How do you get a small protein to hold on to a surface that is partly greasy and partly charged? Our target, EACC1, an effector-associated constant component from an unclassified Streptomyces, offers leucines and aromatic rings right beside a run of acidic side chains. A binder has to cover the former without stranding the latter away from water. Every structure and every change in binding here comes from calculation, with nothing measured at the bench.

Here is the target: MSSHTYAIRVGGDSGGEDLRRLAQWLRDDEYVGEAGALSFEAGPPVEGAMGAAFDLIQFCVDSGFQTANLILAVSLWRGTRSVPPEVTIERDGVRIEVRGADPDTVARLAARLENG

And here is the starting design, a 94-residue minibinder: SSPLRRLVLLFGFALYIRAKFSPDPREAAERFLARFRRNAPPELDEDAMRFFAGAAEVVLEPVAAAAEGEEEDEALSDEEFLRRAEERRRRLSQ

Here is the predicted structure of the unmutated complex.
Amino acid sequence: MSSHTYAIRVGGDSGGEDLRRLAQWLRDDEYVGEAGALSFEAGPPVEGAMGAAFDLIQFCVDSGFQTANLILAVSLWRGTRSVPPEVTIERDGVRIEVRGADPDTVARLAARLENG
Amino acid sequence: SSPLRRLVLLFGFALYIRAKFSPDPREAAERFLARFRRNAPPELDEDAMRFFAGAAEVVLEPVAAAAEGEEEDEALSDEEFLRRAEERRRRLSQ
Repeated sequence: MSSHTYAIRVGGDSGGEDLRRLAQWLRDDEYVGEAGALSFEAGPPVEGAMGAAFDLIQFCVDSGFQTANLILAVSLWRGTRSVPPEVTIERDGVRIEVRGADPDTVARLAARLENG
Repeated sequence: SSPLRRLVLLFGFALYIRAKFSPDPREAAERFLARFRRNAPPELDEDAMRFFAGAAEVVLEPVAAAAEGEEEDEALSDEEFLRRAEERRRRLSQ
């Protein structure tokens, strides 16, 4: 496979406003927005979640893309929110949550997504 | 410690990666800072933006040292990075 697809979800996002703002932020990020295609997808409901079926961002890139750049961009965006929401990134069945990340945490999360 | 300081650390790391692999690190830093500023929410006022600008200057210091042949495998601690970024922030306020 010469490409990868990331699924990005924002927790607690009533009406999808945070997801839309995150998408705009990612499109404006030079390394993320120019590396691949971002689209909104209706994601399946999380098992046990009632009425919290969030839209997701699908991000499709060539396999040369560095996952850490995506996680850094998401982490920076979270840091600019008054109340930072939980963000989940999934690739190839491996799921990580982006929480108040520092550089070492970003590298660890990137390795998990890339090695899974 | 504070949310702003943690964000400045993350900003610095993201910028370092971009500058390290750029043919023009200063231009890369200026583009990254301008984009960040353009997309930052209003809660990050101009004083906060000077902190990020100061951090960008600190990131560029190792690039200048490498160009002078002073390549040392020395990483700044988080606290030292923030201290230097804060010093630059104060200069930019004048």

The binder's first helix lies against the target's L72, L76 and P103 and reaches its D29 and Y31. The second helix faces the target's W25, D28 and T80, and a loop follows. All mutations are in the binder.

## Candidate 1: L10→Y

With L10→Y, predicted affinity falls. This first-helix leucine rests against the target's S75, L76, A101 and D102, whereas tyrosine touches only G100 and A101. The ring probably fits the space poorly, and small gains elsewhere do not compensate.

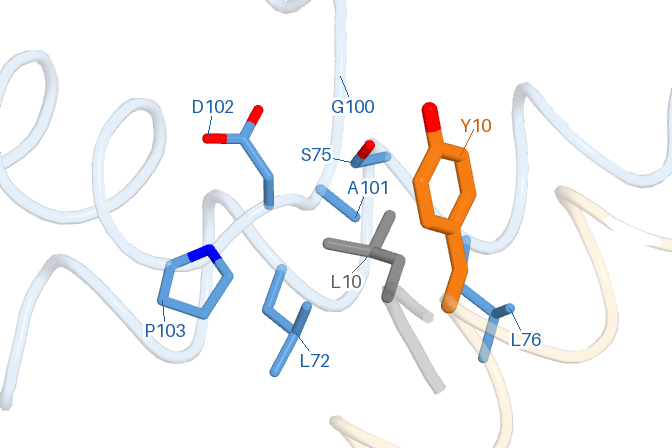
L10→Y near target L76, G100 and A101, with the old side chain gray, the new one orange and target residues blue. Throughout, dashed lines are the polar contacts of just the one model drawn; only those that persist from model to model count as bonds in the text.

## Candidate 2: R18→Y

R18→Y is strongly disfavored by the calculation. Arginine, further along that helix, forms a salt bridge with the target's D29 and leans on its Y31. With tyrosine the complex cannot be placed reliably, so we can only infer that the positive charge matters.

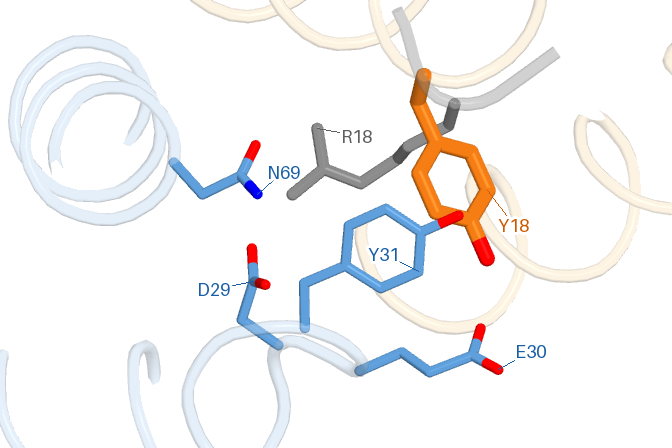
R18→Y, overlaid on the earlier pose, near target D29 and Y31.

## Candidate 3: L10→Y and R18→L

Combine L10→Y with R18→L, and predicted affinity drops sharply. No dependable binding arrangement emerges. The tyrosine alone cost less, which suggests that losing the salt bridge to target D29 adds to the damage.

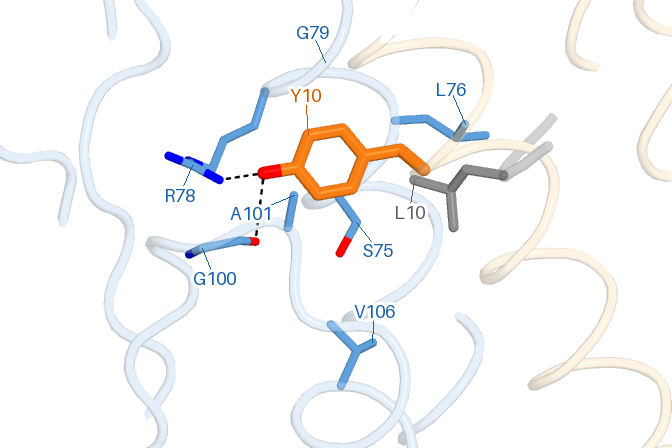
L10→Y among target S75, L76 and A101.

## Candidate 4: R6→N

The R6→N candidate is predicted to bind much more tightly, and becomes the best design so far. Early in the first helix, arginine only grazes the target's G100 and A101; asparagine settles against its D102. The binder's L9 and L10 also gain contact with target P103. Perhaps the shorter side chain lets the helix seat better, though the contacts hardly explain so large a gain.

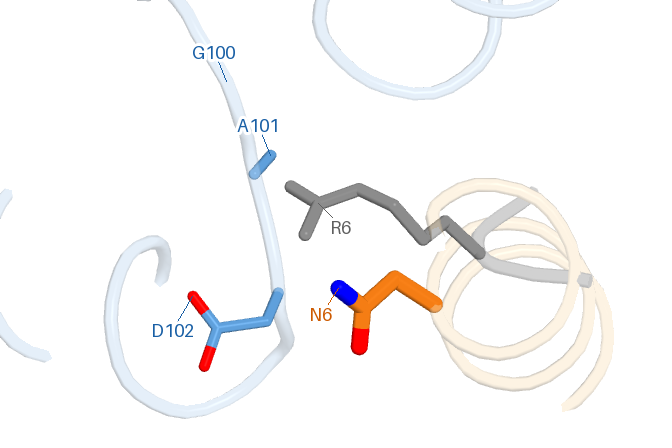
R6→N beside target G100, A101 and D102.

## Candidate 5: N39→H

N39→H is disfavored by the calculation. At the end of the second helix, asparagine touches the target's W25 and T80 and makes a backbone hydrogen bond with its R81. Histidine keeps W25, meets Q24 and hydrogen-bonds to D28, but gives up T80 and R81. The binder's R35 also loses a hydrogen bond to the target's W25 backbone. In this setting, the exchange seems a poor one.

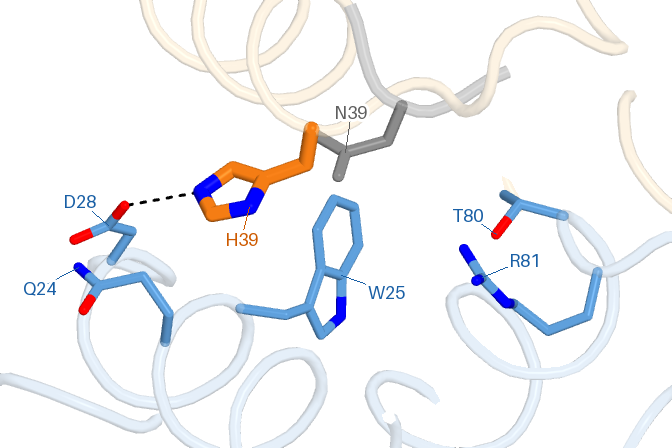
N39→H with target Q24, W25, D28, T80 and R81.

## Candidate 6: L10→W and R18→M

For L10→W with R18→M, predicted affinity falls steeply, and the binder finds no convincing position. Tryptophan may crowd the space by the target's S75 and A101, while methionine cannot pair with its D29. We cannot divide the blame.

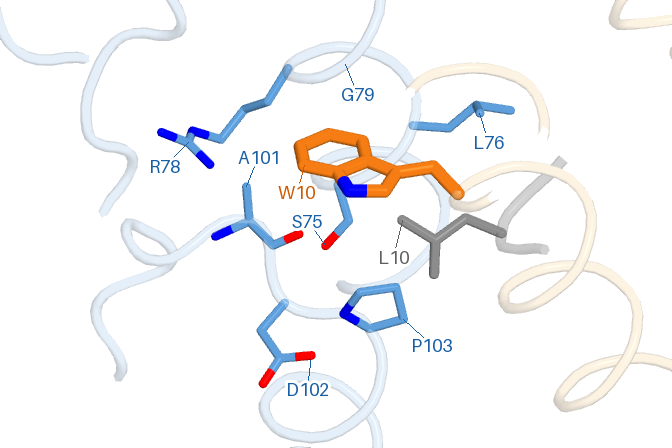
L10→W among target S75, A101, D102 and P103.

## Candidate 7: E43→D

Make E43→D, and the binder is predicted to bind more weakly. This loop glutamate hydrogen-bonds to the target's S82. Aspartate has the same charge but is a carbon shorter, and apparently cannot reach. The backbone hydrogen bond between binder N39 and target R81 goes too.

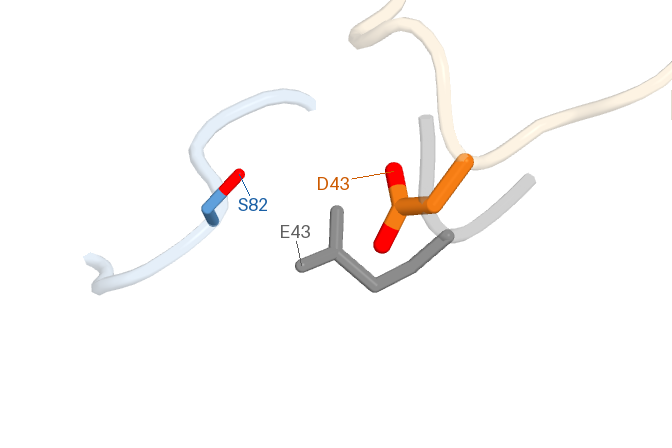
E43→D next to target S82.

## Candidate 8: P3→R

P3→R leaves predicted affinity essentially unchanged. Proline, at the start of the first helix, has no lasting contact, while arginine hydrogen-bonds to the backbone of target R81. Such an exposed bond may do little more than replace one to water.

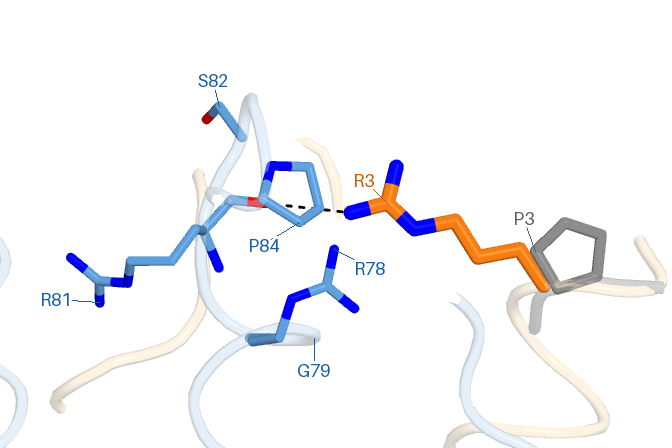
P3→R near target G79, R81 and S82.

## Candidate 9: L9→F

The calculation strongly disfavors L9→F. Both leucine and phenylalanine sit against the target's P103, so the contacts leave this unexplained. The rigid ring may simply be awkward at this point in the first helix.

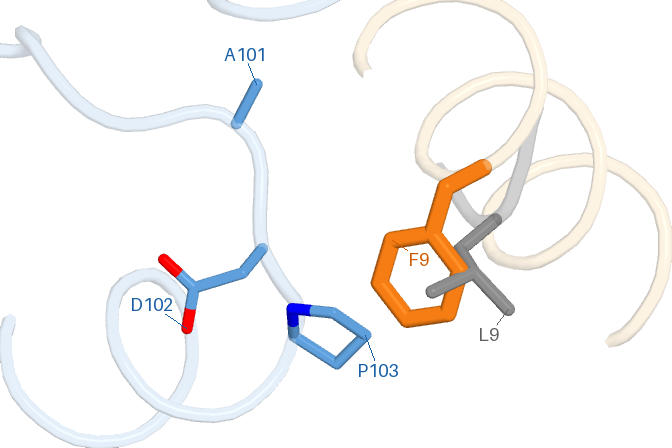
L9→F beside target A101, D102 and P103.

## Candidate 10: R35→F and S93→A

Predicted affinity rises with R35→F and S93→A, and both join R6→N in the best design so far. In the second helix, arginine has a salt bridge to the target's D29 and a hydrogen bond to its W25 backbone. Phenylalanine gives up both, yet still covers W25, D28 and D29, and a ring plausibly suits the neighboring tryptophan.

The packing shifts as well: the binder's L7, L10 and F36 gain target T80, L76 and W25 respectively, while L9 and L10 leave P103 and N39 leaves T80. Position 93, in the fourth helix, makes no steady contact either way. Phenylalanine is thus the likelier cause, but it is never tested alone.

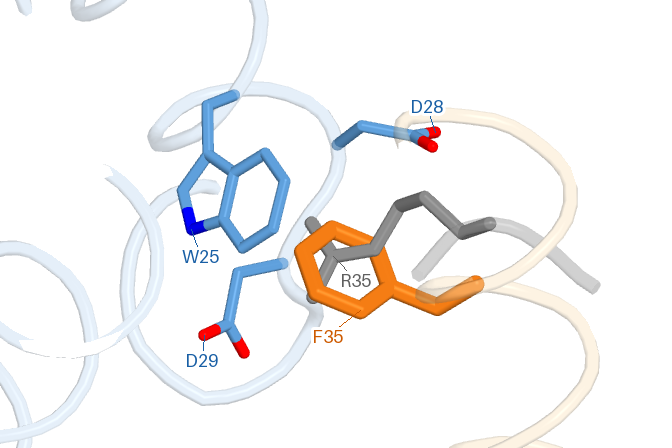
R35→F against target W25, D28 and D29.

## Candidate 11: N39→H

On this new background, N39→H makes little difference to predicted affinity. Asparagine now touches the target's W25 and hydrogen-bonds to its D28. Histidine does both and adds Q24, although binder R38 loses its salt bridge to D28. Compare candidate 5: here there is no T80 or R81 contact to surrender, which may be why the swap is tolerated. We keep asparagine.

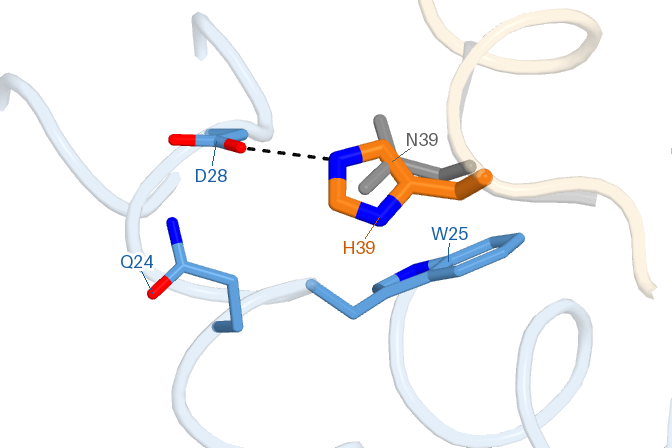
N39→H with target Q24, W25 and D28.

## Candidate 12: P3→R

Returning to P3→R, we find the calculation indifferent. Arginine again reaches the target's R81 backbone where proline had no steady partner, and again that peripheral bond appears to be worth little. Proline stays.

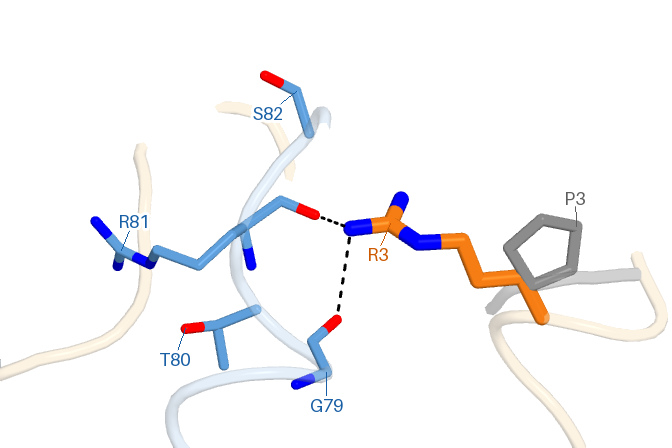
P3→R near target T80, R81 and S82.

## Candidate 13: R18→Y

R18→Y, applied to the best design so far, is predicted to bind far more weakly. Arginine's contacts with target D29 and Y31 give way to an uncertain pose. The gains made elsewhere do not seem to make its charge dispensable.

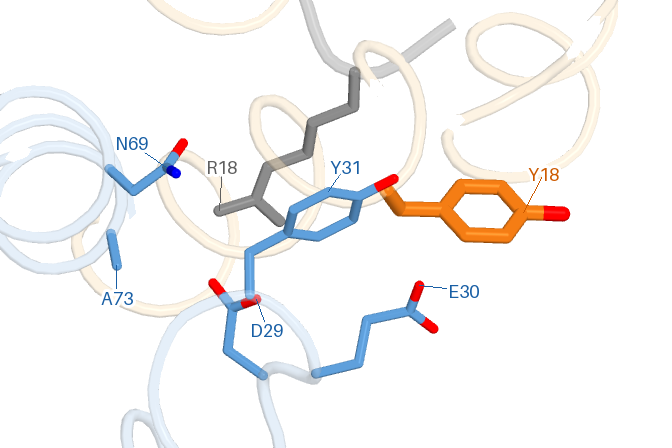
R18→Y, overlaid on the earlier pose, near target D29, E30 and Y31.

## Candidate 14: A14→I

A14→I is favored by the calculation, and we carry it forward. Alanine, in the middle of the first helix, touches only the target's L72; isoleucine reaches L76 as well. The larger nonpolar side chain probably fills spare room against these leucines.

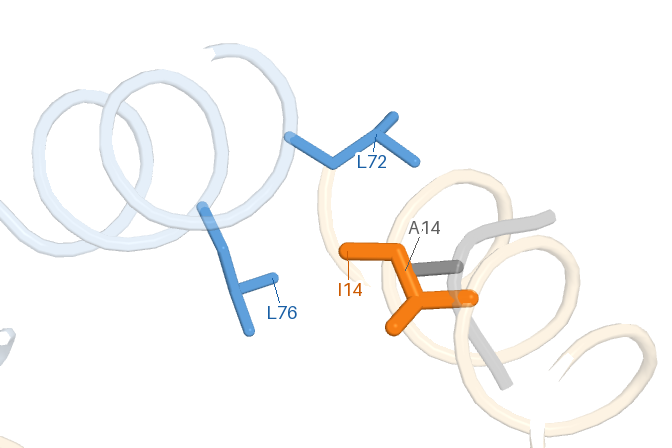
A14→I against target L72 and L76.

## Candidate 15: R18→W

Predicted affinity plunges with R18→W, and no trustworthy pose remains. Tryptophan could in principle pack against the target's Y31, but it has no charge to offer D29. Like the other replacements here, it points to a need for the salt bridge.

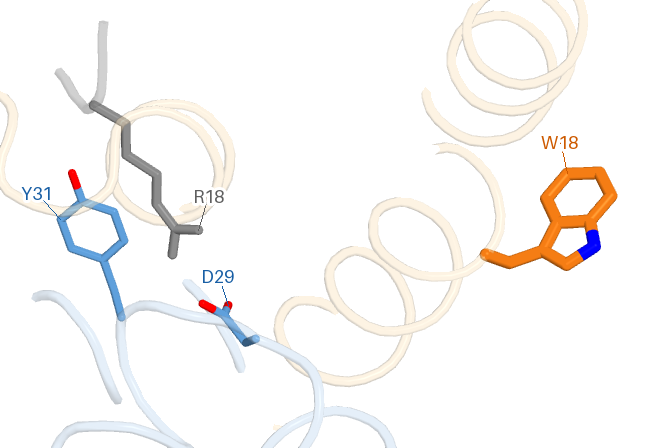
R18→W, overlaid on the earlier pose, near target D29 and Y31.

## Candidate 16: R31→G and A40→I

Together, R31→G and A40→I are heavily disfavored by the calculation. Glycine removes the salt bridge to target E30 and may loosen the second helix. In the loop, alanine just brushes the target's W25, and isoleucine finds no steady partner. The whole binder shifts, and either mutation could be responsible.

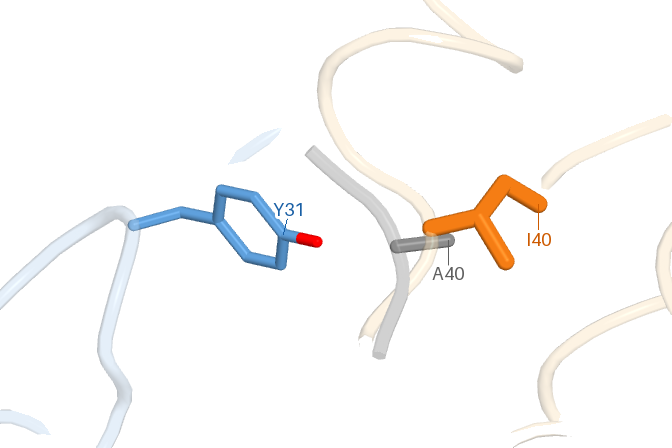
A40→I with target Y31, the old binder overlaid on the new pose.

## Candidate 17: L7→Q and P41→E

The pair L7→Q and P41→E lowers predicted affinity. The first-helix leucine touches the target's G79 and T80, while glutamine keeps only G79. The loop proline also rests on T80, and glutamate lets go. Both trade nonpolar packing for a polar group, a plausible cost that we cannot assign to one or the other.

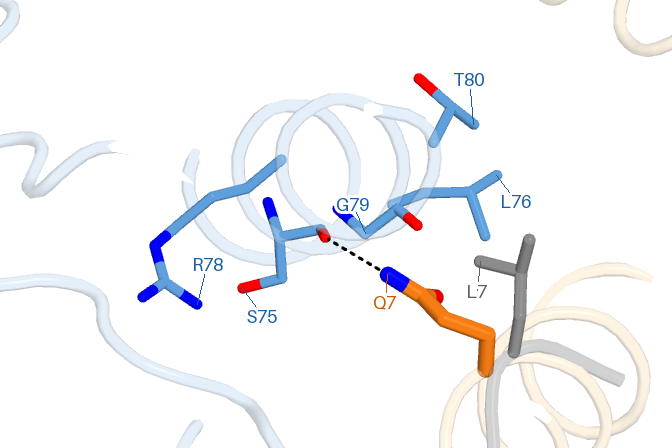
L7→Q near target G79 and T80.

## Candidate 18: R38→H

With R38→H, predicted affinity holds about level. This second-helix arginine forms a salt bridge with the target's D28, which histidine scarcely reaches. That ion pair evidently contributes little, perhaps because water competes for it. Arginine is retained.

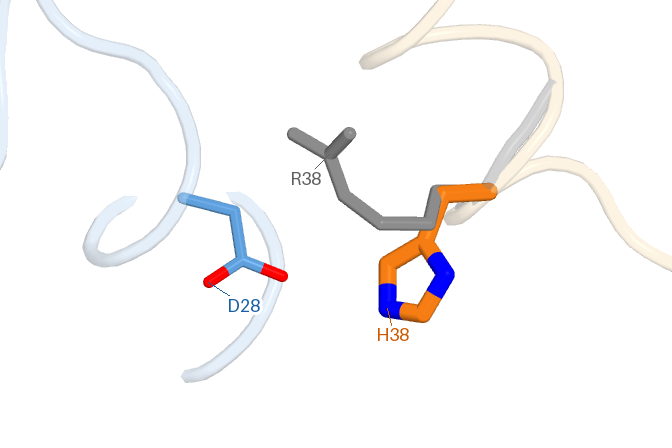
R38→H beside target D28.

## What the predictions favor

The best design overall is candidate 14, carrying R6→N, A14→I, R35→F and S93→A. It is predicted to bind much more tightly than the starting design, with a confidently modelled interface.

Its sequence is: SSPLRNLVLLFGFILYIRAKFSPDPREAAERFLAFFRRNAPPELDEDAMRFFAGAAEVVLEPVAAAAEGEEEDEALSDEEFLRRAEERRRRLAQ

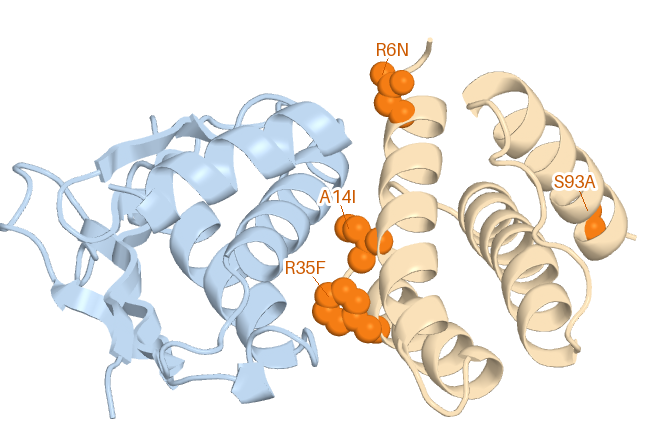
The final complex, with the target pale blue, the binder pale orange and the mutated side chains as orange spheres.

So what does this target want? The predictions favor a nonpolar face on the first helix, with L7, L10, F13 and I14 covering the target's surface from L72 to T80 and out to P103. Shape matters: isoleucine is preferred to alanine at 14, but leucine to the aromatic rings tried at 9 and 10. At 6, asparagine is strongly preferred to arginine, although it has no steady contact in the final model.

Further along, the binder's F32, F35 and F36 cover the target's W25 and L76, with the support for F35 coming from a double mutation. Binder P41 and L44 rest on target T80, and glutamate does better than the shorter aspartate at 43.

Above all, the predictions favor keeping the binder's R18 opposite target D29, since every candidate without it loses a reliable pose. Binder R31, paired with target E30, is worth keeping on weaker evidence. Other polar contacts seem more negotiable: losing the salt bridge at 38 or adding a hydrogen bond at 3 changes little. Avoid an uncharged residue at 18, aromatic bulk at 9 or 10, and stripping away the nonpolar packing around target T80.